Researcher: The site on this Mycobacteroides phage tail assembly protein is largely helical, with greasy side chains lying among lysines and glutamates. How does a minibinder cover the former while accommodating the charges?

The target sequence is MSNTFSLDDIRDAARRKFCPLKISLSDGSEVELRGFIRLDESERGIVKDSIEILKPLMESESADEIPEEDKALIAEALIDVIAAIAGKGGDQLVEELGTEFPVLLHVFETWMVESRLGEAEPSQTS

Our 92-residue starting binder is SKTKKEKIKEKIEKIRELAKKTKDSSKIQAMLDALENVDVDEYTDLFFLYLIPLYFFLLKLIKNGGDDKEIKRKIMKILREIVKIVESDDNQ

Modelled complex:
Amino acid sequence: MSNTFSLDDIRDAARRKFCPLKISLSDGSEVELRGFIRLDESERGIVKDSIEILKPLMESESADEIPEEDKALIAEALIDVIAAIAGKGGDQLVEELGTEFPVLLHVFETWMVESRLGEAEPSQTS
Amino acid sequence: SKTKKEKIKEKIEKIRELAKKTKDSSKIQAMLDALENVDVDEYTDLFFLYLIPLYFFLLKLIKNGGDDKEIKRKIMKILREIVKIVESDDNQ
């Protein structure tokens, strides 16, 4: 048995660190880009697979410009990540976003910066 | 000897100093803040996931030109060094 302060406080602190980004779709509905910690095992698997596709493209000593064939591969991987992060409504969101690399990258950048994901807070006191 | 986290923190600070010399410092600093908030030992996949948009953001900026593109290339090189640190089993 624990008091509600202890457990609920831990949950609330984690949620404050992982603020969702909400995107309005053309039909007036909203899709939430959730914090990474809220993804389930299947969704995290999709993200991990996409990282493995993207990581070699990042590690190369590429030219100043991303090759067109790599842009398509990056776009597909970003689409998979965005859909997984969104969960419900994710397929509709990525359909509306399309496959343009600058658009997909911007959504990802915004999610990264606005959600402030990852770092645990220091030990809490009541 | 330095830990993985300490090595990464040193690299991020170097990136912050270089970014101050670019016209895109505000955005780069925001992305570095997000990256630094991730505990690389607990959330390694998320840390990589955050490196990706930062790297490709810099590539996009270099394509757009400007007199700061060599600084951006230096930053990208340091990001690749961070990837190697994260992946090394004995890089402490």
């Amino acid at each position: 048995m624990s008091n509600t302060f202890s457990l609920d406080d831990i949950r609330d602190a984690a949620r404050r660190k992982f603020c969702p980004l909400k995107i309005s779709l053309s039909d007036g509905s909203e899709v939430e880009l959730r914090g990474f910690i809220r993804l389930d095992e299947s969704e995290r698997g999709i993200v991990k697979d996409s990282i493995e596709i993207l990581k070699p493209l990042m590690e190369s000593e590429s030219a100043d410009e991303i090759p067109e064939e790599d842009k398509a591969l990056i776009a597909e991987a970003l689409i998979d990540v965005i859909a997984a992060i969104a969960g419900k409504g994710g397929d509709q969101l990525v359909e509306e976003l399309g496959t343009e690399f600058p658009v997909l990258l911007h959504v990802f950048e915004t999610w990264m910066v606005e959600s402030r994901l990852g770092e645990a807070e220091p030990s809490q006191t009541s | 000897s330095k830990t993985k986290k300490e090595k990464i923190k040193e690299k991020i600070e170097k990136i912050r100093e270089l970014a101050k010399k670019t016209k895109d410092s505000s955005k780069i600093q925001a992305m570095l803040d997000a990256l630094e908030n991730v505990d690389v030992d607990e959330y390694t996949d998320l840390f990589f996931l955050y490196l990706i948009p930062l790297y490709f953001f810099l590539l996009k900026l270099i394509k757009n030109g400007g007199d700061d593109k060599e600084i951006k290339r230096k930053i990208m090189k340091i990001l690749r060094e961070i990837v190697k640190i994260v992946e090394s089993d004995d890089n402490q």

Modeller: Mostly with its third helix, which lays hydrophobic residues against the target while helices 2 and 4 flank it. All structures and binding outcomes here are computed, not measured. Each round mutates the binder and is compared with the working design, the best so far.

Researcher: The first round is D39→W/Y43→F, both in a loop. D39 has no steady contact, and Y43 rests on target F36. Is binding better or worse?

Modeller: Worse, by prediction. W39 finds no partner, and F43 moves to target I37. Leaving F36 may cost something, though either mutation could be responsible.

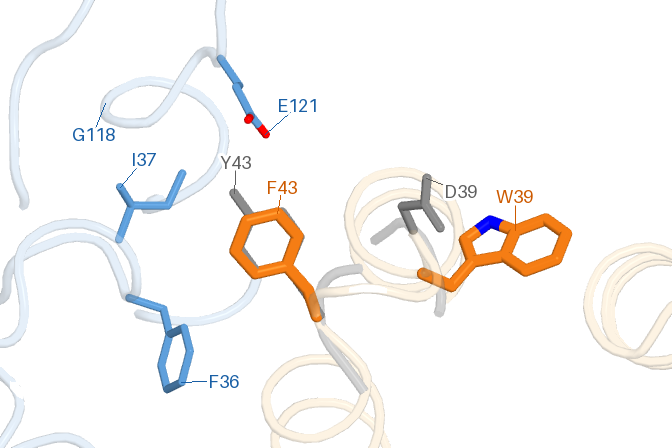
D39→W/Y43→F near target F36 and I37, with old side chains gray, new ones orange and target residues blue. The close-ups each come from a single predicted structure, whose polar contacts are dashed; the text follows the consensus of the predictions, so the two can differ.

Researcher: In D45→A/E87→K, D45 on helix 3 touches target I51, and E87 on helix 4 forms a salt bridge with target K55. Does this impair binding?

Modeller: Yes, in the model. A45 meets target K48, and K87 stays beside K55 without the bridge. Replacing attraction with like charges is a plausible cause, but it isn't isolated.

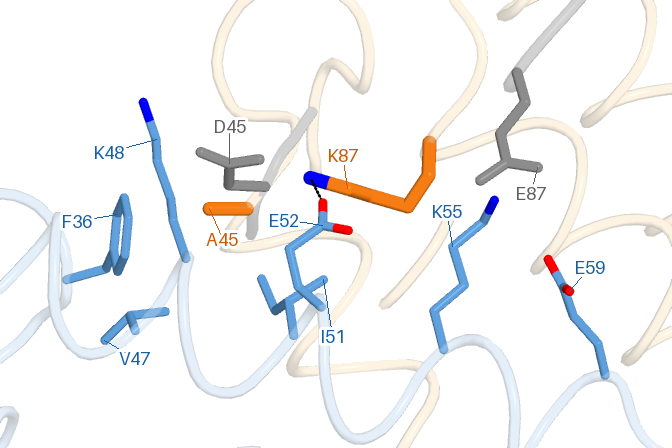
D45→A/E87→K with target K48, I51 and K55.

Researcher: Take V38→S/L49→I. Loop residue V38 has no steady partner; L49 on helix 3 sits among target V47, I51, V81, F108 and W111. Is complex formation favoured or disfavoured?

Modeller: Strongly disfavoured, the prediction says. S38 makes no steady contact, while I49 keeps those neighbours and adds target F36. Binder Y43, F56 and L59 each lose a contact. Isoleucine's branching near the backbone might disturb the fit, or serine might loosen the loop.

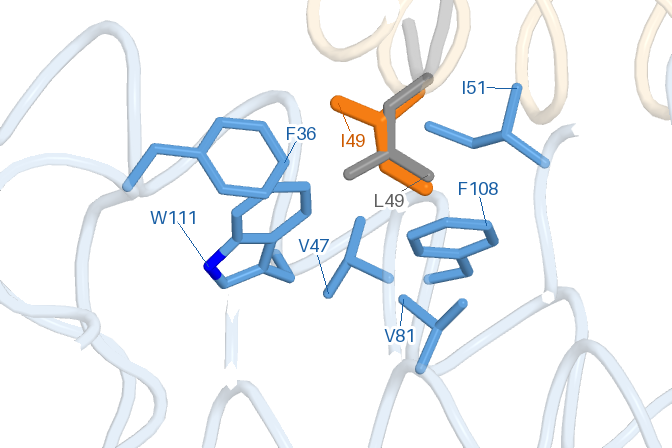
L49→I among target V47, I51, V81, F108 and W111.

Researcher: On helix 3, L46 touches target F36 and W111, and L59 touches target I66. Explain what L46→M/L59→F does.

Modeller: It weakens predicted binding. M46 keeps F36 but loses W111, while F59 adds target A63 and D64. I suspect the extra loop contact cannot replace packing against tryptophan.

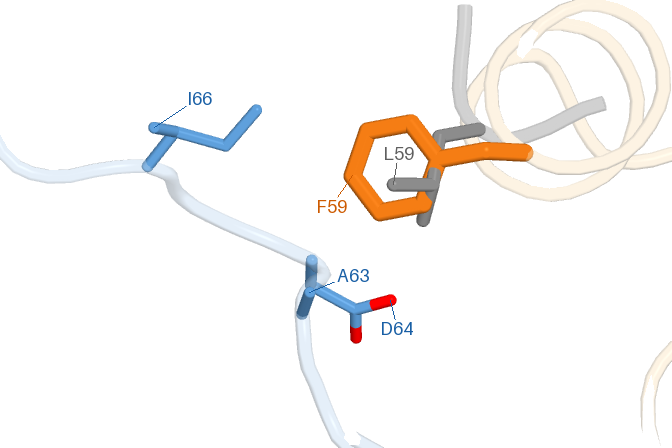
L59→F beside target A63, D64 and I66.

Researcher: If the working design acquires only L59→R, at that same contact with target I66, which way does binding move?

Modeller: Probably nowhere; the prediction stays flat. R59 keeps I66, reaches target E61 and hydrogen-bonds to the target's A63 backbone. This acidic edge seems to tolerate a long, charged residue. We still hold the starting design.

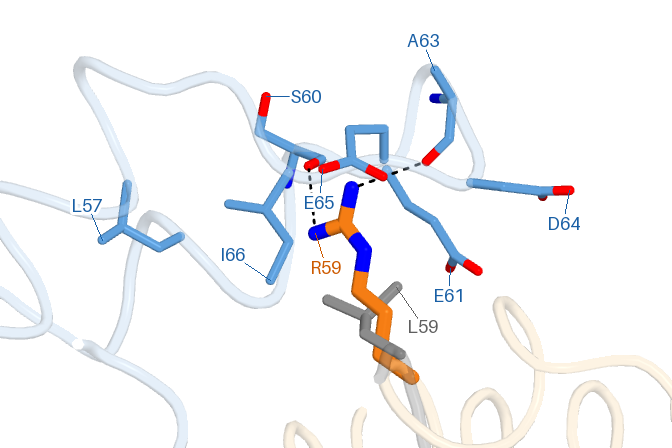
L59→R with target E61, A63 and I66.

Researcher: F56 on helix 3 nestles against target L57, I74, F101 and L105. Would the F56→L variant bind better or worse?

Modeller: It is predicted to bind better, and becomes the working design. L56 gives up I74 but keeps the rest, and binder I52 gains target K55. A smaller hydrophobe may let the helix settle more comfortably.

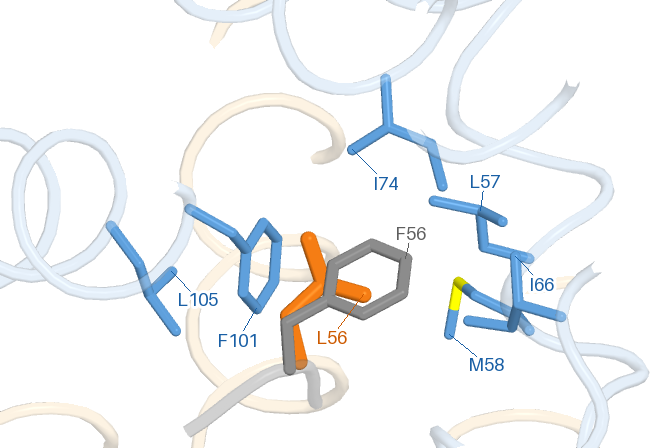
F56→L among target L57, I74, F101 and L105.

Researcher: Now L56→M/L79→F. L56 touches target L57, F101 and L105, and L79 on helix 4 grazes target M58. Is binding impaired?

Modeller: Yes, the computed binding falls. M56 trades L57 for target I66 and I74, while F79 still only grazes M58. Compact leucine may suit this pocket better than flexible methionine, though F79 could also be responsible.

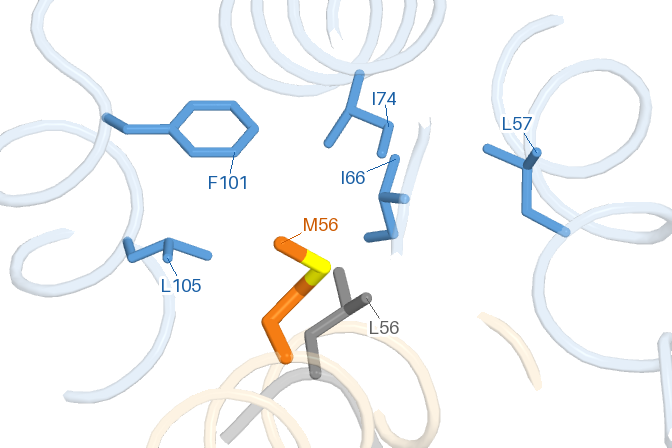
L56→M with target L57, I66, I74, F101 and L105.

Researcher: In F57→I/E87→D, F57 on helix 3 leans on target E109, and E87 pairs with target K55. Does the change favour or disfavour the complex?

Modeller: The model favours it, so both mutations carry forward. I57 adds target L105, and D87 preserves the salt bridge. Binder D45 also gains a bridge to target K48. Better hydrophobic fit and charge pairing may both contribute.

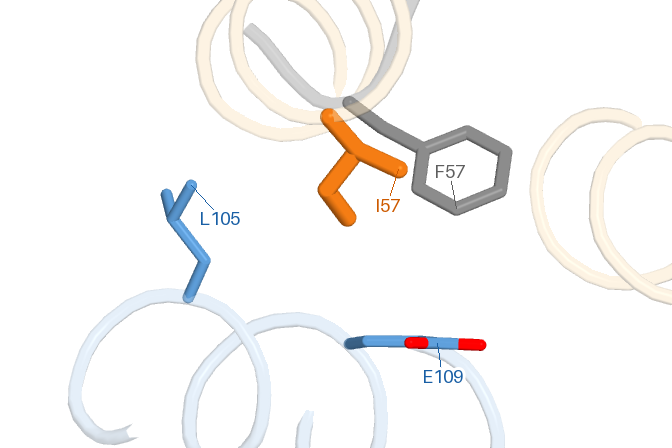
F57→I beside target L105 and E109.

Researcher: D24 lies in a loop without steady target contact. What does D24→Y do?

Modeller: It impairs modelled binding. Y24 has no steady partner either, and some helix 3 contacts rearrange. The contacts offer no clear explanation.

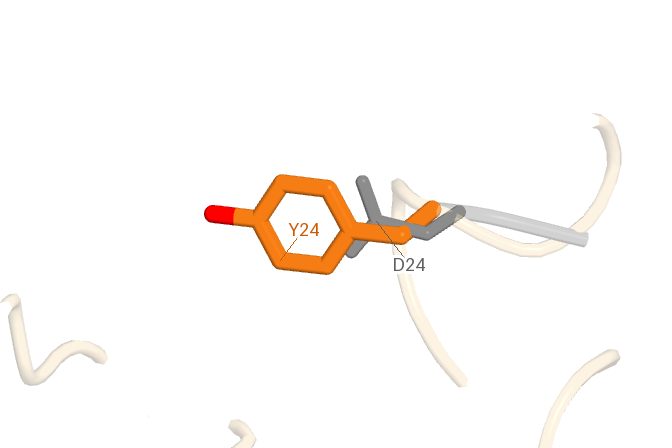
D24→Y, with no target residue close enough to draw.

Researcher: Suppose we add L49→Y/L51→M on helix 3. L49 now contacts target V47, V81 and W111, and binder L51 touches target M58. Where does binding go?

Modeller: Sharply downward, by prediction, and the binder shifts position. M51 keeps M58, but Y49 exchanges V81 and W111 for target F36 and I51. Binder L46 loses W111 too. Tyrosine may be too bulky and polar for a pocket that seems particular about shape.

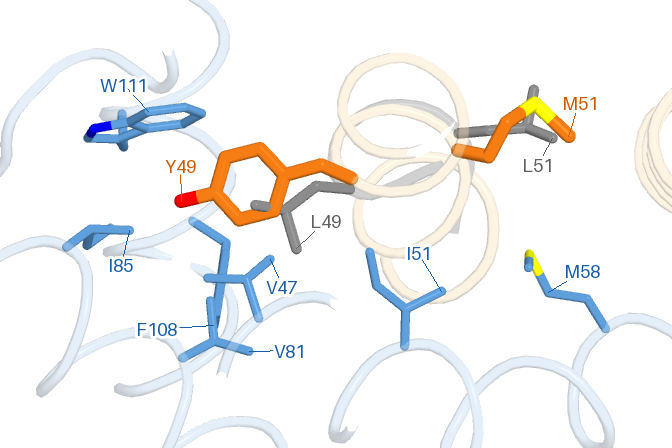
L49→Y/L51→M with target V47, I51, M58, V81 and W111.

Researcher: Consider K27→S/P53→I. K27 on helix 2 forms a salt bridge with target E109, and P53 on helix 3 touches target F108. Better or worse?

Modeller: Better in the prediction, and this becomes the working design. S27 hydrogen-bonds to E109, while I53 covers F108 and target M112. Replacing proline restores a backbone hydrogen-bond donor and adds greasy surface, which could help, but the credit belongs to the pair.

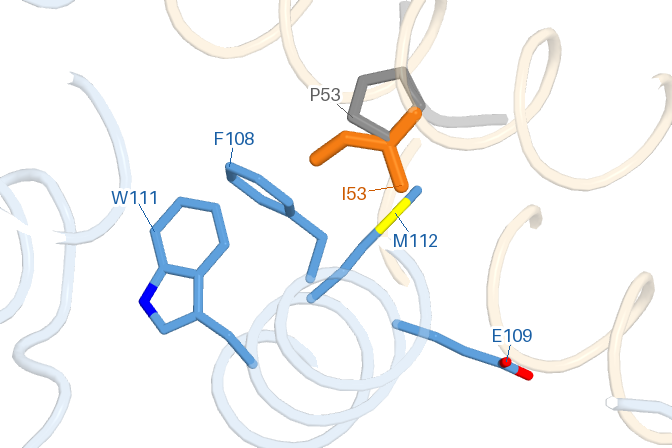
P53→I with target F108 and M112.

Researcher: F48 on helix 3 lies across target I51 and K55. Does F48→I hurt binding?

Modeller: No, predicted binding is left intact, although I48 only brushes those residues. The ring appears dispensable. The working design stays.

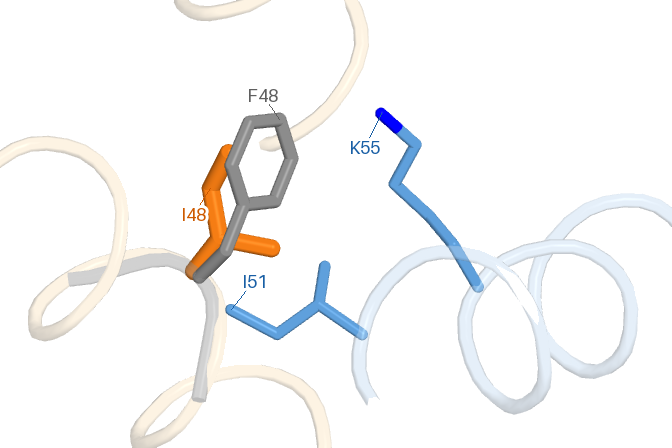
F48→I beside target I51 and K55.

Researcher: L61, also on helix 3, has no steady target partner. Is the complex favoured or disfavoured by L61→Q?

Modeller: Neither, in the model. Q61 also stays out of the interface, which probably explains why a polar residue is tolerated. We keep leucine.

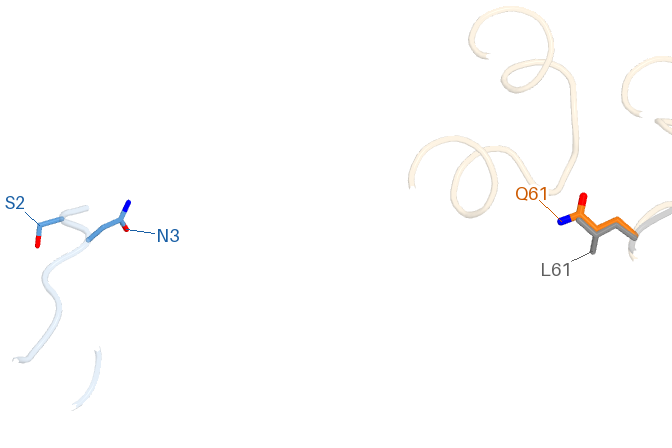
L61→Q near target S2 and N3.

Researcher: Return to F48, against target I51 and K55. Explain the effect of F48→M.

Modeller: Computed binding is essentially unchanged. M48 keeps both contacts. As with isoleucine, another hydrophobe seems adequate, and we retain F48.

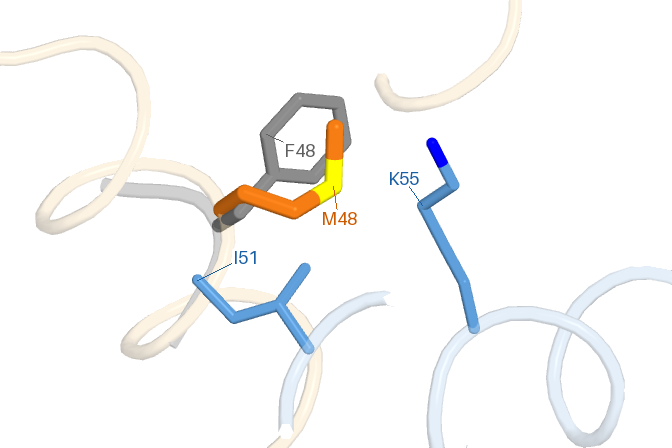
F48→M beside target I51 and K55.

Researcher: K5 on helix 1 makes no steady target contact. Which way would K5→V move binding?

Modeller: It is expected to stay level. V5 also lacks a partner, so it presumably has little influence on the interface. The working design keeps K5.

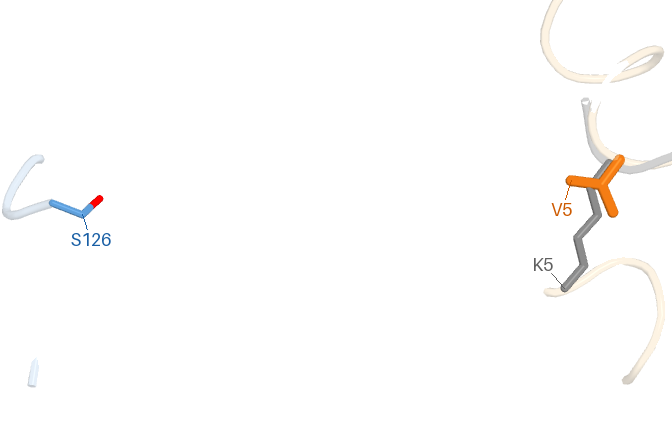
K5→V near target S126.

Researcher: In M31→N/I52→T, M31 on helix 2 touches target E109 and M112, and I52 on helix 3 touches target I51, L54 and M58. Would this variant bind better or worse?

Modeller: The prediction is worse. N31 hydrogen-bonds to E109 but loses M112, and T52 retains only L54. Both smaller, polar residues give up hydrophobic contact, which the new bond probably cannot repay.

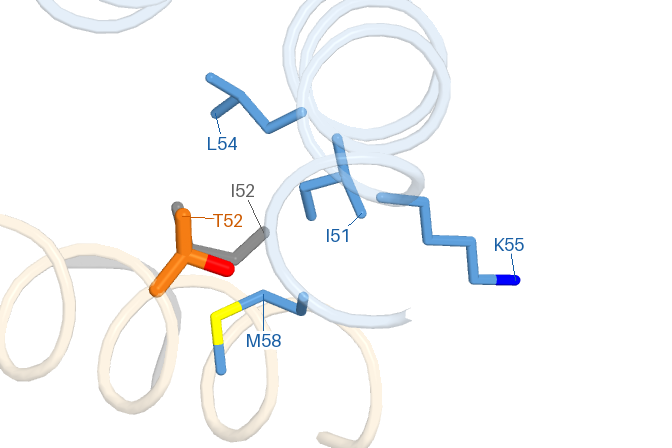
I52→T with target I51, L54 and M58.

Researcher: Take D33→E/Y55→N. D33 on helix 2 has no steady partner, and Y55 on helix 3 rests against target M58. Does this impair binding?

Modeller: No, modelled binding holds about steady. E33 has no steady partner either, and N55 still reaches M58, so the ring may be unnecessary. Neither mutation carries forward.

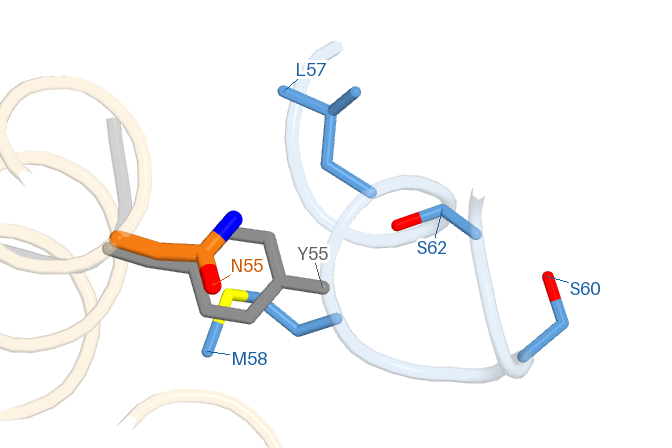
Y55→N near target L57, M58 and S60.

Researcher: Which design comes out best overall?

Modeller: The one carrying K27→S/P53→I/F56→L/F57→I/E87→D. Its predicted binding is far better than the start's, with a confidently modelled interface.

Its sequence is SKTKKEKIKEKIEKIRELAKKTKDSSSIQAMLDALENVDVDEYTDLFFLYLIILYLILLKLIKNGGDDKEIKRKIMKILREIVKIVDSDDNQ

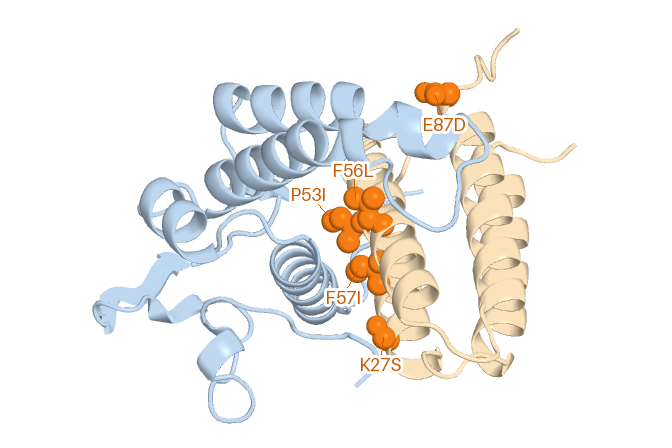
The final complex, with the target pale blue, the binder pale orange and side chains that differ from the start as orange spheres.

Researcher: What does this target want from a binder?

Modeller: The predictions favour a well-fitted hydrophobic face on helix 3. Binder L46 and L49 meet target W111, I52 covers target I51, L54 and M58, and I53 covers target F108 and M112. Leucine is preferred to phenylalanine at binder position 56, near target L105, with I57 alongside. Binder Y43 against target F36 and M31 against target M112 flank this core.

At the edges, they favour an acid at binder position 87 facing target K55, and accommodate a hydrogen-bonding serine at 27 facing target E109. Binder positions 5, 48, 55, 59 and 61 tolerate the single or paired changes that left the predictions level. The model cautions against reshaping L49, making positions 31 and 52 polar, putting lysine opposite target K55, or placing large aromatics at loop positions 24 and 39. Most of those warnings come from paired mutations, so their individual weights remain uncertain.